Shaping a nanobody against 8-oxo-dGTP diphosphatase

Our target is 8-oxo-dGTP diphosphatase from Cyclobacteriaceae: MCNTLQVVCAIIVQNNRVLCAQRAENMSLPLKWEFPGGKIEPGESPENCLKREIKEELNLFIEVGKRLKSNVHTYGEGRQIELIPFLARIKGGDLQVREHKQVIWKGFHDLKNLDWAEADIPIMRVFVKNHSQIE

Our starting binder is a nanobody: QLQLVESGGGLVQAGGSLRLSCTASGSTEVMGWFRQGPGKEREFVAVIYWESGTTYYVDSVKGRFTISRDNAKNTLYLQMNSLKSEDTAVYYCAAYIASYYDDAYWGKGTRVTVSS

Computed backbone of the complex, before any changes:
Amino acid sequence: MCNTLQVVCAIIVQNNRVLCAQRAENMSLPLKWEFPGGKIEPGESPENCLKREIKEELNLFIEVGKRLKSNVHTYGEGRQIELIPFLARIKGGDLQVREHKQVIWKGFHDLKNLDWAEADIPIMRVFVKNHSQIE
Amino acid sequence: QLQLVESGGGLVQAGGSLRLSCTASGSTEVMGWFRQGPGKEREFVAVIYWESGTTYYVDSVKGRFTISRDNAKNTLYLQMNSLKSEDTAVYYCAAYIASYYDDAYWGKGTRVTVSS
Repeated sequence: MCNTLQVVCAIIVQNNRVLCAQRAENMSLPLKWEFPGGKIEPGESPENCLKREIKEELNLFIEVGKRLKSNVHTYGEGRQIELIPFLARIKGGDLQVREHKQVIWKGFHDLKNLDWAEADIPIMRVFVKNHSQIE
Repeated sequence: QLQLVESGGGLVQAGGSLRLSCTASGSTEVMGWFRQGPGKEREFVAVIYWESGTTYYVDSVKGRFTISRDNAKNTLYLQMNSLKSEDTAVYYCAAYIASYYDDAYWGKGTRVTVSS
């Protein structure tokens, strides 16, 4: 029985760096790095979900930009997520790490050096490729 | 329901060693150890990702503790060397189902006492 959970995430870019969040020790996937975001609730648009989650987790107000290609990832027991990335920019708020262990700003070339959650890896790699001007 | 059974705790002198075990009743994606010292909050000790073998440790135990697993036995280990009095705690086994669900399973704990 396949159950695919839809999760949005934000690739928040500022000063040619990306905001990366490390999951807390008491969370599933403890200590893995991720783009911050969360589960879409019934009746909620992906963009509004992302704004809500970023405000809740980081106390930031974001402008949600381009939706990028999703990654469908399978965990144990056939559980799947669809991770839906959006480019985003900070519009306001004071950064406050409420749920994660920490956040850091990483340069594009350094993104691959983090221990990313498996679902996030393809998204990170496509982002780096597109911002290296390989096209 | 996943069940976790710890063993291997006991009384040991400072500088000594102990090996904790935790047997899981079924498959897990991520397992780890937490501890709660007297009058303190439960704190992270170590975690191992089953597939990749990736491990993380709290700084205070790096170089002294080693987390490992035996896939055939569904058993997690914590080898604790060079024990210090501040390592005195109840040690809890934890398992995480690998997903965005925040559902962790906990053992009942095993007590480790390090005497001076």

The site takes in the target's loop from Glu25 to Pro30, along with strand residues such as Leu5, Val7, Tyr75 and Ile81. Numbering runs sequentially along each chain, without an antibody scheme. Every structure and binding effect here comes from computation, not experiment. We compare each mutant with the baseline, the best design up to that point.

1. We begin with Glu29Phe, and predicted affinity increases. The glutamate hydrogen-bonds to the backbone of target Gly76, whereas the phenylalanine lies against target Leu29 and Tyr75. Covering these hydrophobic side chains seems worth more than the polar bond. Phe29 joins the baseline.

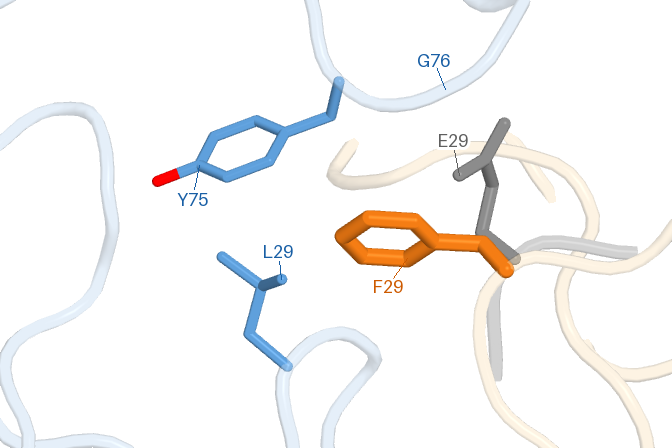
Glu29Phe, with the old side chain in gray, the new one in orange, and target Leu29, Tyr75 and Gly76 in blue. Throughout, dashed lines are the polar contacts of just the one model drawn; the text follows the consensus of the predictions, so the two can differ.

2. With Tyr101Asp, predicted binding is far stronger. The tyrosine's contact with target Leu5 gives way to a backbone hydrogen bond to target Ser28. Binder Phe29, Val47 and Tyr96 also gain contacts with target Glu77, Pro30 and Asn26, respectively. The new charge makes no salt bridge, so the benefit may come from the loop settling differently without the bulky ring. We keep Asp101.

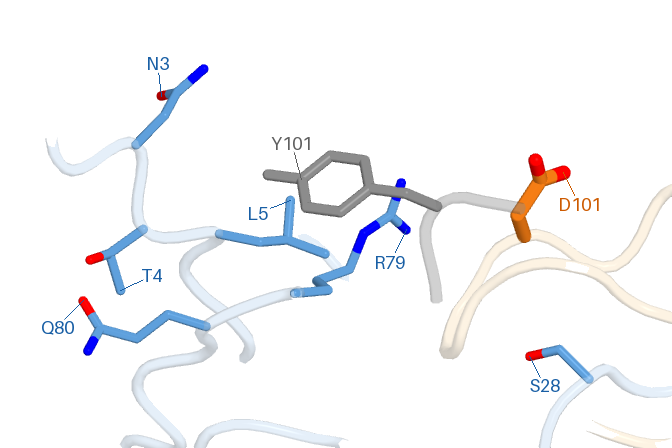
Tyr101Asp, with target residues including Leu5, Ser28 and Arg79.

3. Val30Trp comes out far behind in the prediction. The valine rests against target Pro30, but the mutant cannot be placed reliably, so we have no new contacts to read. Tryptophan may simply be too large here. Val30 stays.

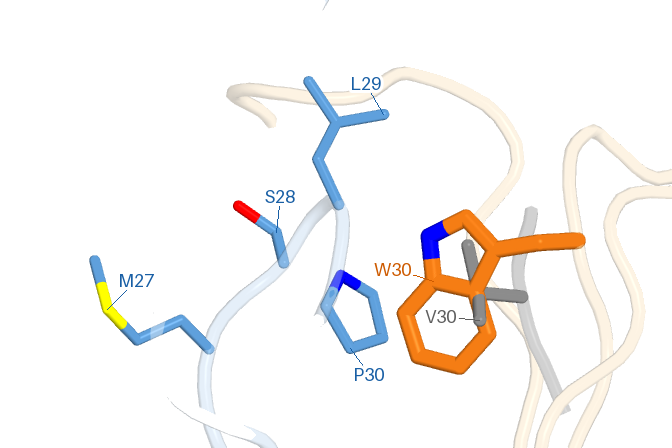
Val30Trp beside target Met27, Ser28, Leu29 and Pro30.

4. Next is Tyr49Leu, and the modelled interface deteriorates sharply. The tyrosine touches target Leu29, Pro30 and Lys32 and hydrogen-bonds to the backbone of Leu29 and Pro30. Leucine retains only the nonpolar contact with Pro30. The position probably needs both the ring's reach and its hydroxyl, and we hold on to Tyr49.

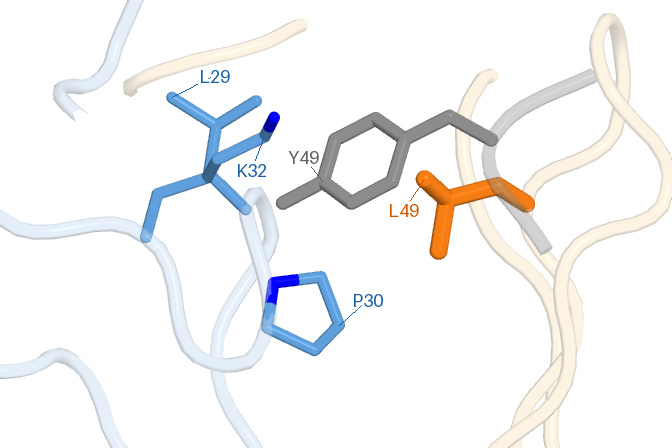
Tyr49Leu with target Leu29, Pro30 and Lys32.

5. Ser99Lys is predicted to diminish binding greatly. The serine sits against target Leu29 and Tyr75 and hydrogen-bonds to Glu77 and Arg79. Lysine loses those bonds and forms salt bridges with target Glu34 and Asp120, but it also approaches the positive Arg23. Repulsion and the cost of burying a charge may outweigh the bridges. The baseline stands.

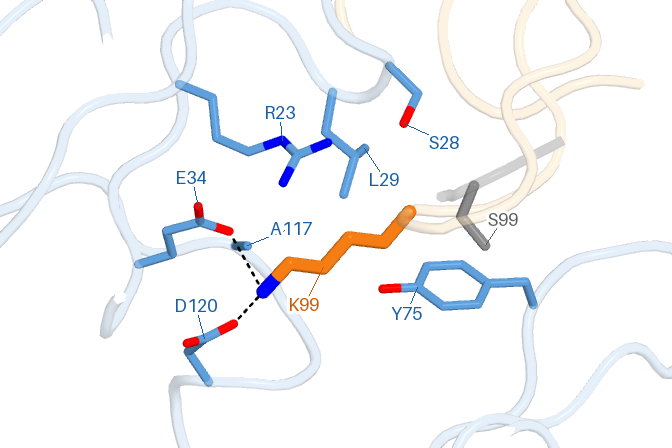
Ser99Lys among target residues including Arg23, Glu34, Tyr75 and Asp120.

6. For Tyr100Lys, predicted affinity decreases steeply. The tyrosine covers target Leu5, Val7, Leu29 and Ile81, while its backbone bonds to Ser28 and Lys39. The mutant loses the Leu5 contact and the Lys39 bond, and its lysine pairs with target Glu34 and Asp120, again close to Arg23. Salt bridges appear a poor substitute for the ring's fit, so we set it aside.

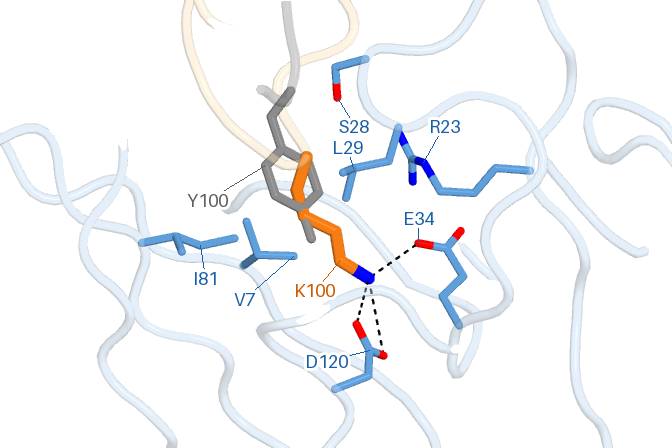
Tyr100Lys with target residues including Val7, Arg23, Glu34 and Asp120.

7. Ile97Val leaves predicted binding about the same. Either residue only grazes target Glu77, which may be why trimming a carbon matters little. Binder Tyr96 loses a hydrogen bond to the backbone of target Met27, at no evident cost. We stay with isoleucine.

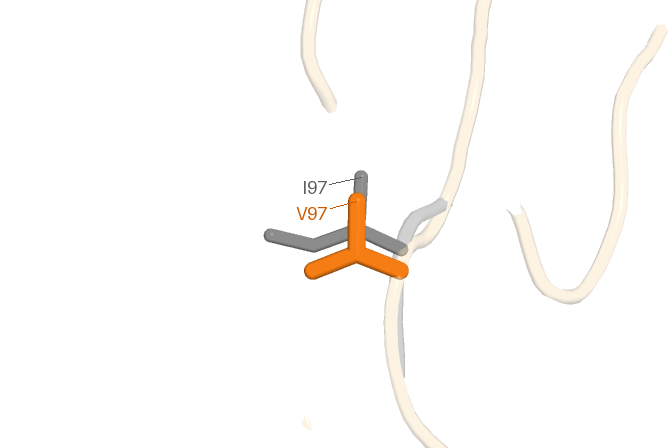
Ile97Val, with no target residue near enough to draw.

8. With Tyr100Phe, predicted binding is far weaker. Only the hydroxyl is removed, and the ring still meets target Val7, Leu29 and Ile81. Yet the contact with target Leu5 and the backbone bond to Lys39 disappear, and binder Phe29, Val47 and Tyr96 lose contacts too. The hydroxyl has no clear partner in the baseline, so the contacts don't fully explain its importance. Tyr100 remains.

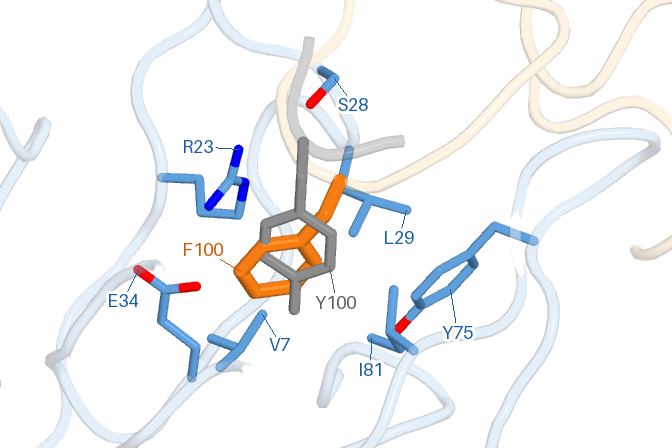
Tyr100Phe amid target residues including Val7, Ser28, Leu29 and Ile81.

9. Tyr100Met falls far behind in the prediction. Of the tyrosine's partners on the target, methionine keeps only Ile81. Being hydrophobic is apparently not enough, and a flexible chain may cover this patch poorly. We leave the baseline unchanged.

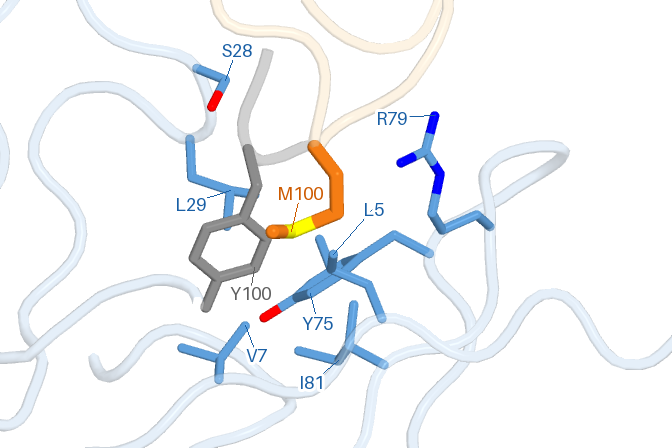
Tyr100Met facing target residues including Leu5, Val7, Leu29 and Ile81.

10. Now take Val30Gln, where predicted affinity decreases greatly. Like valine, glutamine touches target Pro30, and it adds hydrogen bonds to the backbone of target Met27 and Leu29. Meanwhile binder Tyr49 loses its bond to Leu29, and binder Tyr100 loses hold of target Leu5 and Lys39. Together with the tryptophan, this suggests that larger residues here disturb the surrounding fit. We keep valine.

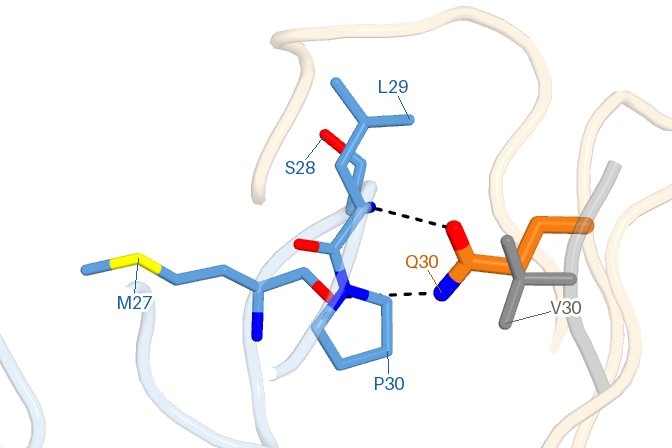
Val30Gln alongside target Met27, Ser28, Leu29 and Pro30.

11. Phe29Tyr is predicted to diminish binding. The ring still meets target Leu29 and Tyr75, shifts from Glu77 to Gly76, and gains a hydrogen bond to target Glu118. However, binder Ser99 loses its bonds to Glu77. Accommodating the hydroxyl may pull other contacts out of place, and Phe29 is retained.

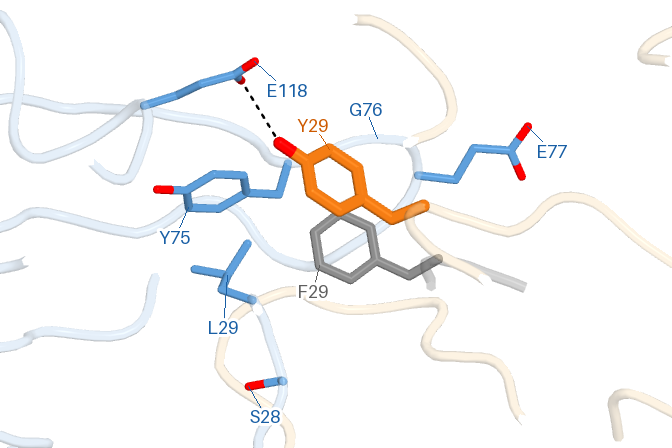
Phe29Tyr with target residues including Leu29, Tyr75, Glu77 and Glu118.

12. On making Asp102Gln, we see the modelled interface deteriorate. The aspartate forms a salt bridge with target Arg23, touches Met27 and hydrogen-bonds to Ser28. Neutral, longer glutamine merely brushes Ser28. A short acidic side chain seems well matched to this spot, so Asp102 stays.

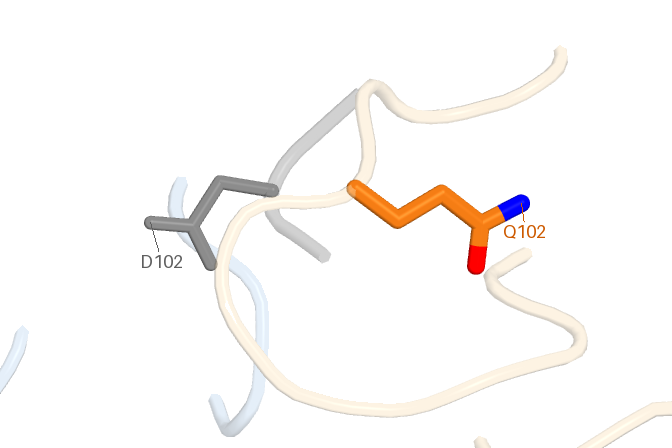
Asp102Gln, with the old binder overlaid on the new pose and no target residue close enough to show.

13. Ala98Asp gives weaker predicted binding. The alanine touches target Glu77, while the aspartate meets target Tyr75 and forms a salt bridge with Arg79. At the same time, binder Phe29 loses contact with Tyr75 and Glu77, and binder Val47 with target Pro30. The lost packing plausibly costs more than the bridge supplies. We retain alanine.

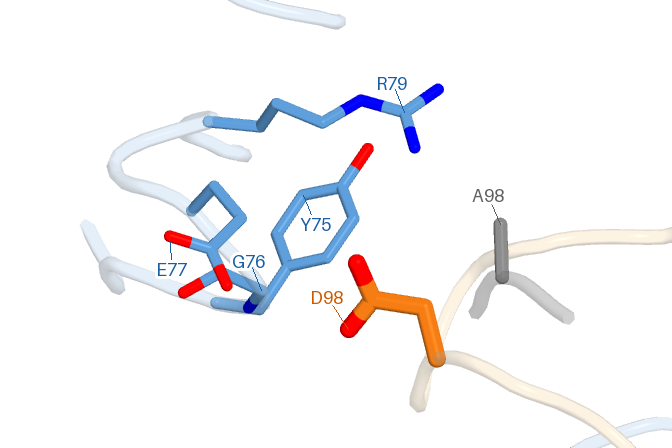
Ala98Asp near target Tyr75, Gly76, Glu77 and Arg79.

14. Ser99Pro is predicted to boost binding. Proline gives up serine's hydrogen bonds to target Glu77 and Arg79 and nestles against Leu29, Tyr75 and Arg79. Other binder residues take over the bonding, Ser27 to Glu77 and the Ile97 backbone to Arg79. Compact and uncharged, unlike lysine, proline may hold the loop in a suitable shape. Pro99 enters the baseline.

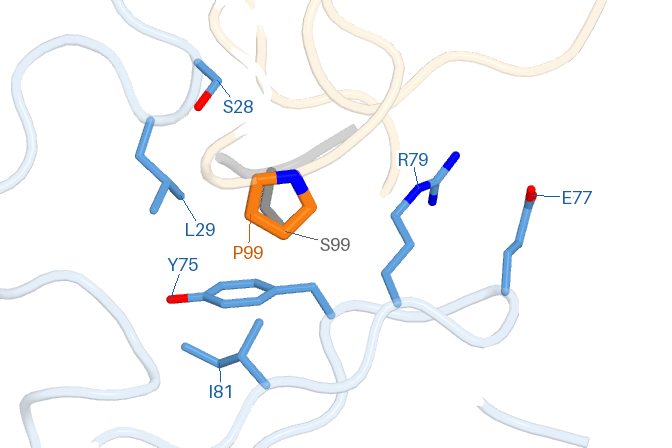
Ser99Pro among target residues including Leu29, Tyr75, Glu77 and Arg79.

15. With Tyr96Ile, predicted affinity decreases. The tyrosine lies along target Met27 and Ser28 and hydrogen-bonds to the backbone of Asn26. Isoleucine reaches only Ser28, and the bonds just gained by binder Ser27 and Ile97 vanish. A shorter, nonpolar side chain probably cannot span this stretch. We keep Tyr96.

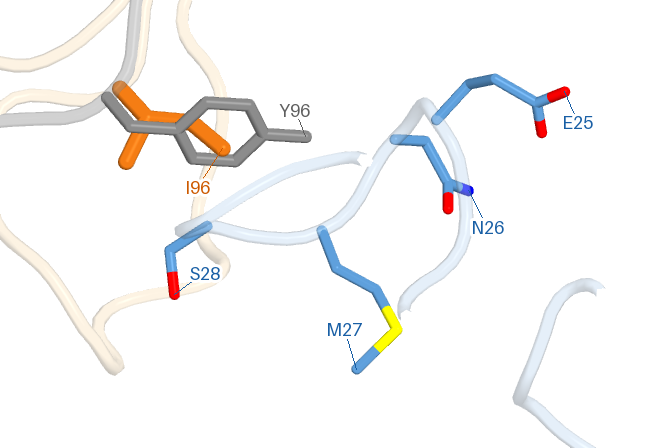
Tyr96Ile beside target Glu25, Asn26, Met27 and Ser28.

The best design carries Glu29Phe, Ser99Pro and Tyr101Asp, and its predicted binding is far stronger than that of the start: QLQLVESGGGLVQAGGSLRLSCTASGSTFVMGWFRQGPGKEREFVAVIYWESGTTYYVDSVKGRFTISRDNAKNTLYLQMNSLKSEDTAVYYCAAYIAPYDDDAYWGKGTRVTVSS

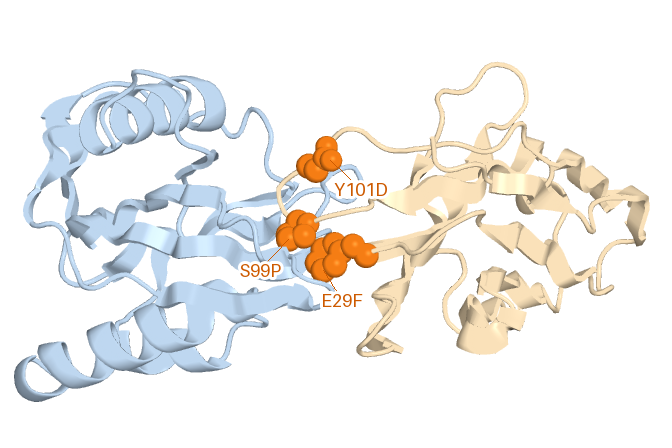
The final complex, with the target in pale blue, the binder in pale orange and the mutated side chains as orange spheres.

So what does this target want? The predictions favor binder tyrosines at 49 and 96, which lie along the target's Glu25 to Pro30 loop and bond to its backbone. They also favor tyrosine at 100, over the hydrophobic strand residues, where even phenylalanine falls well short. Around these, the binder does best with phenylalanine at 29 and proline at 99 against target Leu29 and Tyr75, and a small valine at 30 against target Pro30. Aspartate is preferred to tyrosine at 101, and to glutamine at 102, where it pairs with target Arg23.

The predictions argue against bulk at binder position 30, aspartate at 98, and lysine at 99 or 100. Above all, they caution against adding a hydrogen bond or salt bridge at the expense of the fit around it.